The binder, an antibody Fv, covered two helical stretches and the loop between them on a DNA-binding protein from Chloroflexota, a surface mixing charged side chains with hydrophobic patches. All structures and binding changes here came from computation, and none was observed experimentally.

Target: MARKTKLMVRVEEQHQRPLEKLLPEMVNEMGLSATADELGLSKATLGYWLLKLGINVRRVALAPGETLEVKRIS

Starting design: VH: EVQLLESGGGLVQPGGSLRLSCAASGITDFRKLYLYWVRQAPGKGLEWIGSIGPGRLSFTYYADSAKGRFTISRDNSKNTLYLQMNSLRAEDTAVYYCARIKVTAEPTEYLWGQGTLVTVSS VL: DIQMTQSPSSLSASVGDRVTITCQASESIYKNFLAWYQQKPGKAPKLLIYRADILQSGVPSRFSGSGSGTDFTLTISSLQPEDFATYYCQQIVDRDTGRWTFGGGTKVEIK

Modelled complex:
């Protein structure tokens, strides 16, 4: 993947987790805005990190009572 | 002064259960900390068991040796970290440490508890 | 997962000796993720070096760390009686899993 900036590496140190796992987990749990706030980032910076790391954020609509099962590729 | 203190260790039979506690004192914002369990079998090296994230980031991660048998949790109102251990085996005999490592702070605060001994024996 | 291979597993040395302990990661890691600990019997590990080469506050200057990529070294320039202990390296962010990985340890004994 892409090389990480000093700030990216510092966030990984602080959270003891690679961004490729941390960011999808946070965004899925609390959304983009809250993730940016929690990490002390602007939404633009978070957006840049997601792009640089190849993390795709998609929205889906679910009927009442419907669930989504996520399958990881590879 | 920040301190971590483990408790709840003891002798338990194989197949048994035990809950360890790690009480934190002197910490101003416990709910925002990443916390860890590490064990050390007698005469052996250090083995990471798992970790738990803060607040909304309360994701838990486990070593393969712990998956399915151990559960990490925290109670932020009591500044306490827990390790629930089920289906214990002889190879789980170890001193269990709780830890917080803050590698980016100034001054750097690296805290390990004193450890609590768990002995799994018939 | 990244494996941390520490060598030697044990060594004997005299007071005043220069001691070098190595730690090799199975894949390249950022220096930020490498730490060194000292542990004495019956005690919790004590941090010596973080970010591969930064000395923790209160640790004697005879301890130093170096390295980058896959190869890292802890050096004790002049061994003192209180330095007889076991030393561990640690990698704090596994690139695939995020787990901590410790080296197997190096026991430093009096000759």
């Amino acid at each position: 993947m892409a090389r990480k900036t000093k700030l990216m590496v510092r966030v990984e140190e602080q959270h003891q987790r690679p961004l490729e796992k941390l960011l999808p987990e946070m965004v899925n749990e609390m959304g983009l805005s809250a993730t940016a706030d929690e990490l002390g980032l602007s939404k633009a910076t978070l957006g840049y990190w997601l792009l640089k790391l190849g993390i795709n954020v998609r929205r889906v609509a679910l009927a009442p009572g419907e669930t989504l099962e996520v399958k990881r590729i590879s | 002064e920040v301190q971590l203190l483990e408790s709840g260790g003891g002798l338990v039979q194989p197949g048994g259960s035990l809950r360890l506690s790690c009480a934190a004192s002197g910490i101003t914002d416990f709910r925002k900390l990443y916390l860890y369990w590490v064990r050390q079998a007698p005469g052996k090296g250090l083995e990471w068991i798992g970790s738990i994230g803060p607040g909304r980031l309360s994701f838990t991660y486990y070593a393969d040796s712990a998956k399915g048998r151990f559960t990490i949790s925290r109670d932020n109102s009591k500044n306490t970290l827990y390790l629930q251990m089920n289906s214990l085996r002889a190879e789980d005999t170890a001193v269990y440490y709780c830890a917080r490592i803050k590698v980016t702070a100034e001054p750097t605060e690296y805290l390990w508890g004193q450890g609590t001994l768990v002995t799994v024996s018939s | 997962d990244i494996q941390m291979t520490q060598s030697p597993s044990s060594l004997s040395a005299s007071v005043g000796d220069r001691v070098t302990i190595t730690c090799q990661a199975s894949e390249s890691i950022y220096k930020n993720f490498l730490a060194w600990y000292q542990q004495k019997p019956g005690k919790a590990p004590k941090l010596l070096i973080y970010r591969a080469d930064i000395l923790q506050s209160g640790v004697p200057s005879r301890f130093s760390g170096s390295g980058s990529g896959t190869d890292f070294t802890l050096t004790i320039s002049s061994l003192q009686p209180e330095d007889f202990a076991t030393y561990y390296c640690q990698q704090i962010v596994d690139r695939d899993t995020g787990r901590w990985t410790f080296g197997g340890g190096t026991k430093v004994e009096i000759k």

H: and L: mark the binder's heavy and light chains, each numbered sequentially; unprefixed residues are the target's. Each step modified the baseline, the best design up to that point.

## Step 1: H:V103N, L:I92V

H:Val103 in CDR-H3 had packed against Glu13, and L:Ile92 in CDR-L3 against Gln16. The variant was a poorer predicted binder, so the starting design remained the baseline. Its position on the target was uncertain, but making one side chain polar and shortening the other may have weakened the packing.

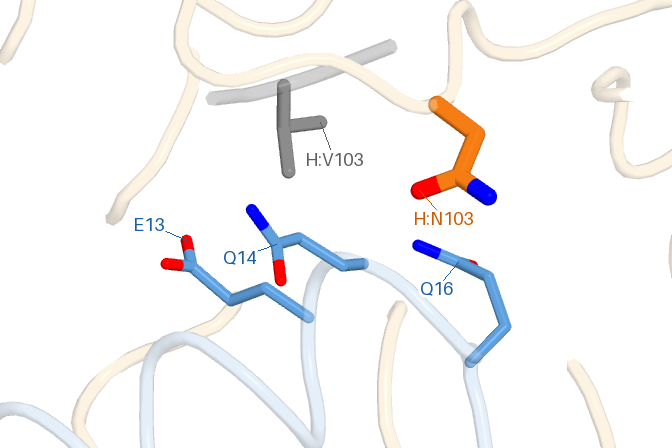
H:V103N overlaid on the baseline pose near Glu13, Gln14 and Gln16, with the old side chain gray, the new one orange and target residues blue. The close-ups each come from a single predicted structure, whose polar contacts are dashed; the text goes by what most predictions agree on, which may be fewer bonds.

## Step 2: H:F59N, L:Y30Q, L:R51H

H:Phe59 had rested on Glu25 and L:Tyr30 on Val9, while L:Arg51 formed a salt bridge with Glu13. Computed binding went down, and the replacements were dropped. No reliable pose emerged; losing aromatic surface and a favorable charge pairing were both plausible causes.

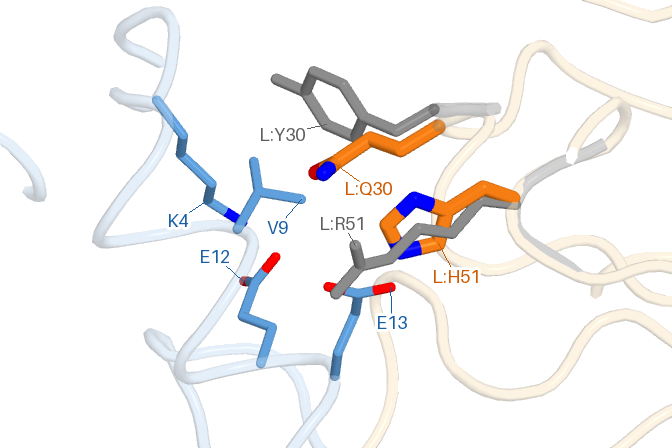
L:Y30Q and L:R51H overlaid on the baseline pose near Lys4, Val9, Glu12 and Glu13.

## Step 3: H:Y34F, H:L57F, H:I101D, L:N32F

H:Tyr34 had hydrogen-bonded to His15, H:Leu57 lay against Met26 and Met30, and H:Ile101 grazed Gln16. L:Asn32 touched Val9 and hydrogen-bonded to Glu13. This set gave a predicted loss and was discarded. Its contacts could not be established, though an added aspartate may have suited this glutamate-rich surface badly.

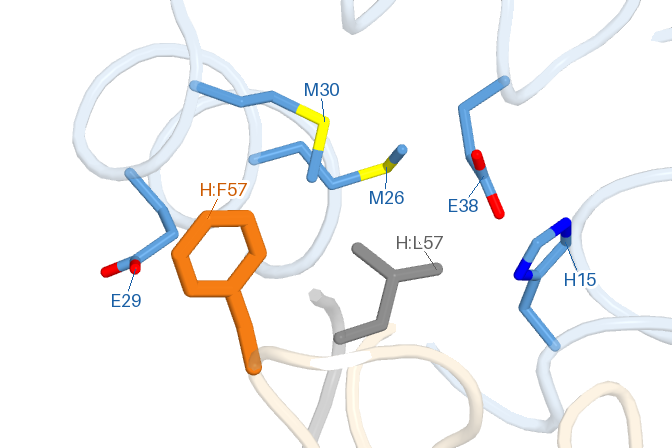
H:L57F overlaid on the baseline pose near Met26, Glu29 and Met30.

## Step 4: H:L57M, L:V93I, L:D94G

H:Leu57 had covered the methionines, L:Val93 sat against the Gln16–Arg17–Pro18 loop, and L:Asp94 brushed Pro18. The variant was predicted to bind more weakly and was set aside. With no dependable pose, the cause stayed unclear, although methionine and glycine both add flexibility that can be costly on binding.

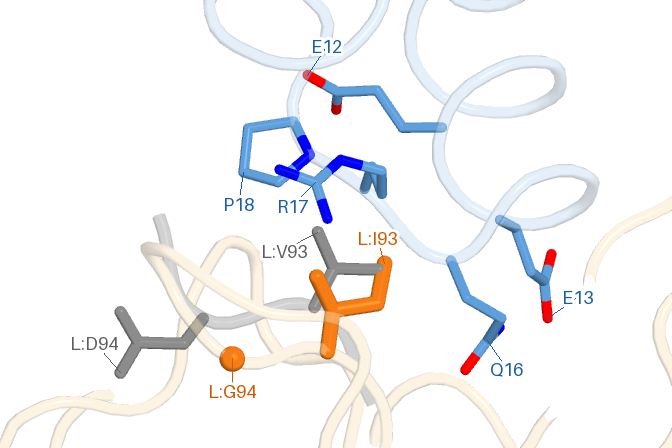
L:V93I and L:D94G beside target Gln16, Arg17 and Pro18.

## Step 5: L:N32L, L:T97Q

L:Asn32 in CDR-L1 had contacted Val9 and Glu13, whereas L:Thr97 only just reached Arg17 and Lys21. The pair brought a predicted loss and was not kept. The binding geometry was unresolved, but leucine, like phenylalanine earlier, could not have supplied asparagine's hydrogen bond to Glu13.

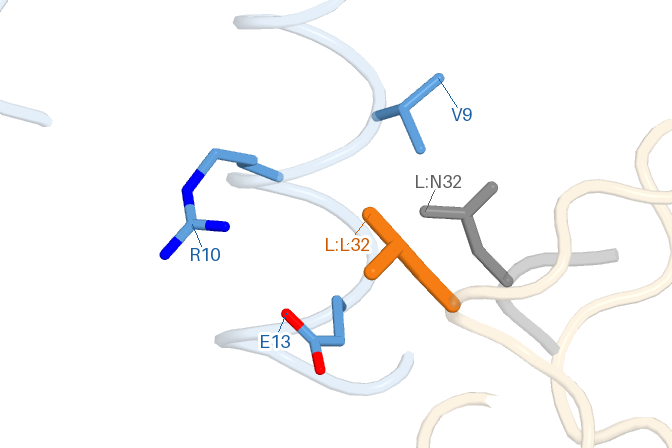
L:N32L beside target Val9, Arg10 and Glu13.

## Step 6: H:I101M, L:D96E, L:G98D

The backbone of L:Asp96 had hydrogen-bonded to Lys21. H:Ile101 lightly touched Gln16, and L:Gly98 skimmed Gln16 and Pro18. Computed binding fell, leaving the baseline unchanged. No trustworthy pose explained why, since glutamate preserved the charge and a backbone bond needs no particular side chain.

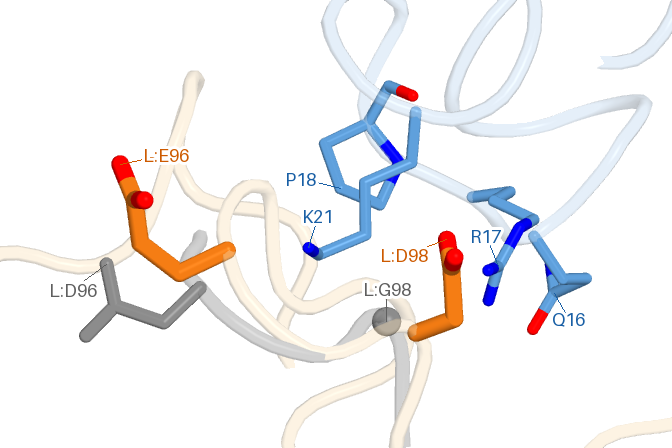
L:G98D and L:D96E overlaid on the baseline pose near Gln16, Arg17, Pro18 and Lys21.

## Step 7: H:Y36E, H:F59N, L:N32R

H:Tyr36 had leaned on Gln16, H:Phe59 on Glu25, and L:Asn32 on Val9 and Glu13. The result, a poorer predicted binder, was dropped. Its placement was uncertain, and any attraction between arginine and Glu13 evidently did not rescue a combination that removed aromatic packing.

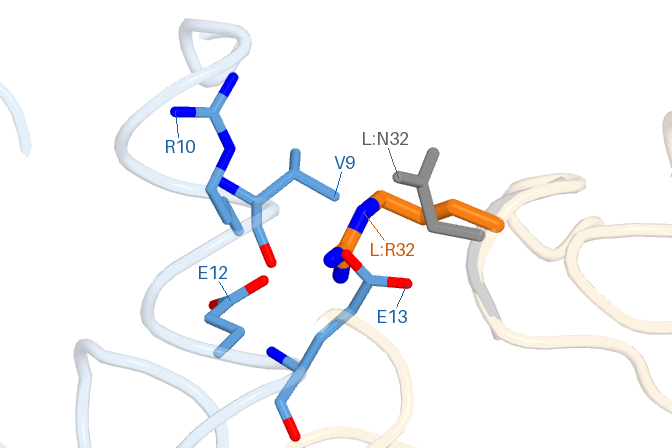
L:N32R overlaid on the baseline pose near Val9, Arg10, Glu12 and Glu13.

## Step 8: H:R56I, H:F59R, L:F33K, L:V93Q

H:Arg56 had packed on Met30, H:Phe59 on Glu25, L:Phe33 on Val9, Glu12 and Glu13, and L:Val93 on the target loop. Weaker binding was predicted, and the baseline stood. Although no clear pose was found, this suggested that positive charges were no simple substitute for rings, even beside glutamates.

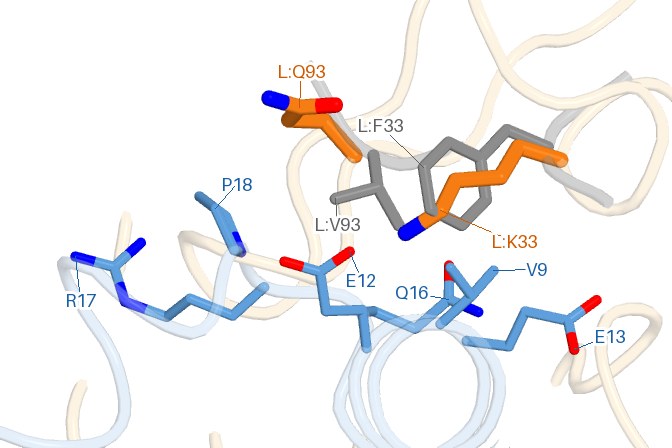
L:F33K and L:V93Q overlaid on the baseline pose near Val9, Glu12, Glu13 and Gln16–Pro18.

## Step 9: H:Y34R, H:R56G, L:D96N

H:Tyr34 had engaged His15, H:Arg56 Met30, and L:Asp96 Lys21. Computed binding again went down, and nothing was carried forward. The new contacts were indeterminate; lost packing, or the missing negative charge near Lys21, could have contributed.

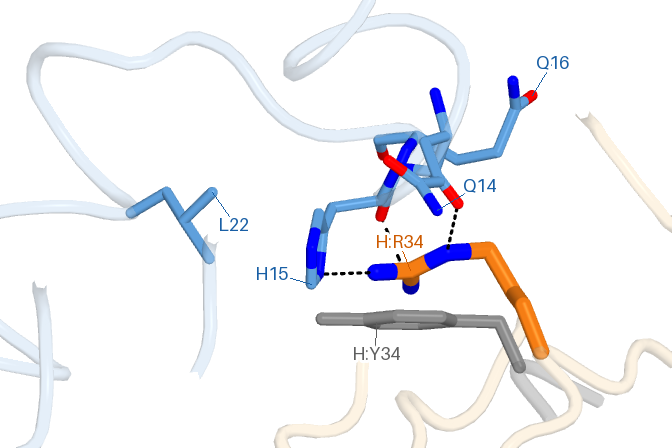
H:Y34R beside target Gln14, His15, Gln16 and Leu22.

## Step 10: H:Y36W, H:F59L, L:V93F, L:G98Q

H:Tyr36 had met Gln16 and H:Phe59 Glu25, while L:Val93 and, marginally, L:Gly98 touched the target loop. Predicted binding was essentially unchanged, so the baseline stayed.

In a shifted pose, L:Phe93 covered the loop and reached Glu12, and L:Gln98 packed on Arg17. However, H:Trp36 had no lasting contact and H:Leu59 only grazed Arg17 and Glu25. Elsewhere, H:Arg31 gained a salt bridge to Glu38, while hydrogen bonds to His15 and Glu25 disappeared. Gains and losses apparently cancelled.

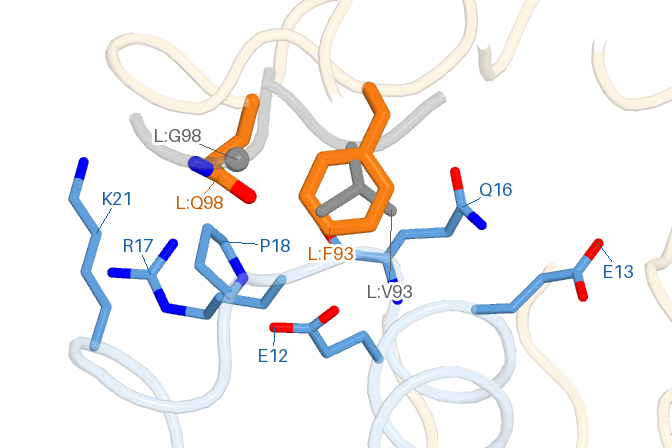
L:V93F and L:G98Q beside target Glu12, Gln16, Arg17 and Pro18.

## Step 11: H:F59W, L:I92T, L:V93I, L:W100H

H:Phe59 in CDR-H2 had packed on Glu25. In CDR-L3, L:Ile92 had packed on Gln16, L:Trp100 hydrogen-bonded to it, and L:Val93 lay along the loop. This combination was a better predicted binder and became the baseline.

H:Trp59 now spanned Glu25 and Met26, and L:Ile93 extended to Glu12. L:His100 packed on Gln16, which L:Thr92 scarcely reached. As the pose shifted, H:Pro54 met His15 and the H:Arg56 backbone bonded to Glu38. H:Tyr34 took over Gln16 packing from H:Tyr36 but lost its His15 hydrogen bond, and H:Tyr61 lost its bond to Glu25.

Broader packing probably outweighed the lost hydrogen bonds. No single replacement could be credited, and L:V93I had also been part of the predicted loss in step 4.

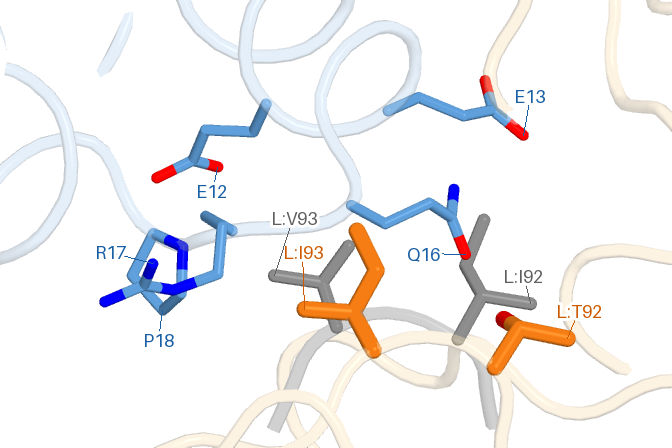
L:V93I and L:I92T beside target Glu12, Gln16, Arg17 and Pro18.

## Step 12: H:Y110F, L:F33P

L:Phe33 now rested on Glu13, which H:Tyr110 touched only faintly. The variant showed a large predicted loss and was discarded. It could not be placed reliably, but proline removed an aromatic face and may also have distorted CDR-L1.

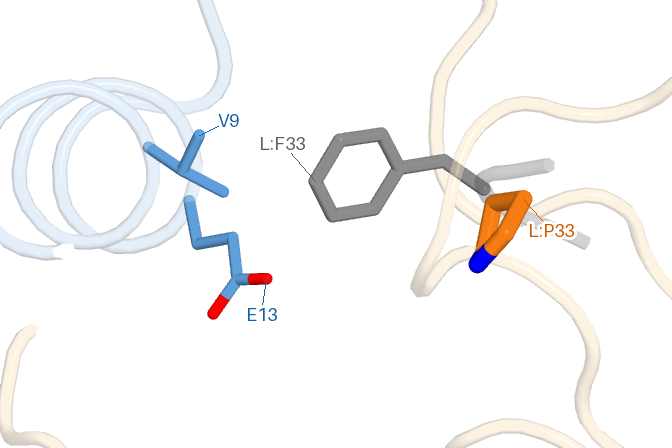
L:F33P beside target Val9 and Glu13.

## Step 13: L:R51F, L:I93S

L:Arg51 in CDR-L2 had paired with Glu13, and L:Ile93 covered Glu12 and the loop. Computed binding dropped sharply, and the baseline was retained. No convincing pose resulted. Phenylalanine could not form the salt bridge, and serine was probably too small and polar to replace isoleucine's packing.

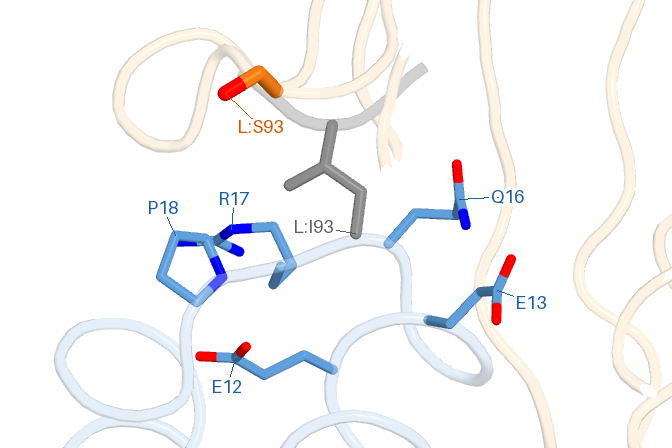
L:I93S overlaid on the baseline pose near Glu12, Gln16, Arg17 and Pro18.

## Step 14: H:P107G, L:D94N

H:Pro107 in CDR-H3 had made no persistent target contact, and L:Asp94 only brushed Pro18. The pair was predicted to bind much more tightly and became the baseline.

The contacts did not explain this: H:Gly107 stayed off the target, and L:Asn94 still only grazed Pro18. Glycine may have let CDR-H3 settle differently, or removing a negative charge may have helped near an acidic surface.

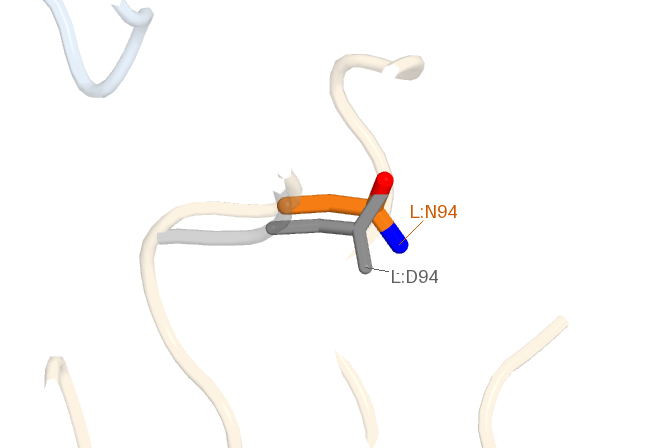
L:D94N, with no target residue close enough to be drawn.

## Step 15: H:F30Y, L:K31S, L:F33Y

H:Phe30 had no stable target contact. L:Lys31 formed a salt bridge with Glu12 but sat near the like-charged Lys4, and L:Phe33 packed on Glu13. The replacements gave a predicted gain and were kept.

L:Tyr33 packed on Glu12 and Glu13 and hydrogen-bonded to Glu12, while H:Tyr30 and L:Ser31 made no steady contact. L:Tyr30 gained a hydrogen bond to Glu20, L:Arg51 packing on Val9, and L:Asp96 a salt bridge with Lys21. Plausibly, the new hydroxyl compensated for the lost Glu12 salt bridge while serine relieved repulsion from Lys4.

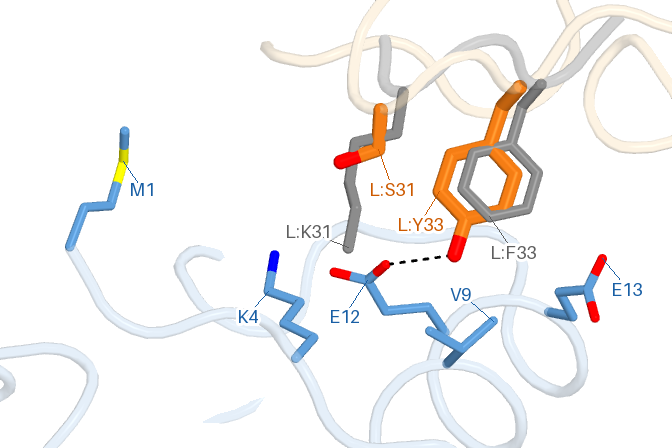
L:F33Y and L:K31S beside target Lys4, Val9, Glu12 and Glu13.

## What the predictions favor

The best design combined the replacements from steps 11, 14 and 15. It was a far better predicted binder than the start, with a confidently modelled interface.

Final design: VH: EVQLLESGGGLVQPGGSLRLSCAASGITDYRKLYLYWVRQAPGKGLEWIGSIGPGRLSWTYYADSAKGRFTISRDNSKNTLYLQMNSLRAEDTAVYYCARIKVTAEGTEYLWGQGTLVTVSS VL: DIQMTQSPSSLSASVGDRVTITCQASESIYSNYLAWYQQKPGKAPKLLIYRADILQSGVPSRFSGSGSGTDFTLTISSLQPEDFATYYCQQTINRDTGRHTFGGGTKVEIK

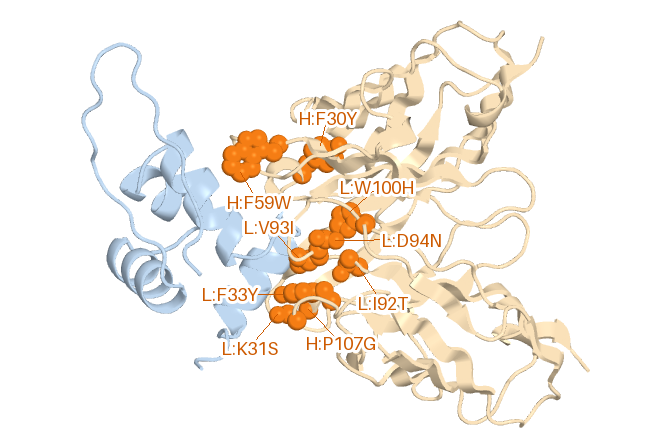
The final complex, with the target pale blue, the binder pale orange and side chains that differ from the start as orange spheres.

Because replacements always came in groups, these preferences are inferences. Around Glu12 and Glu13, the predictions favored rings that also hydrogen-bond, L:Tyr30 and L:Tyr33, supported by H:Val103, H:Thr108 and L:Arg51. The stretch from His15 to Pro18 suited hydrophobic or aromatic cover from L:Ile93, L:His100, H:Tyr34, H:Pro54 and H:Tyr61.

Along Glu25, Met26, Glu29 and Met30, the favored partners were a large ring, H:Trp59, and the aliphatic H:Leu57. Complementary charges completed the interface, with H:Arg56 at Glu38 and L:Asp96 at Lys21. Glycine at H:107 and asparagine at L:94 were worth keeping together despite their minimal contact.

The predictions argued against polar or charged side chains at H:59 and L:93, removing the ring at L:33, replacing L:Asn32 or L:Arg51, and, more tentatively, placing a positive charge near Lys4.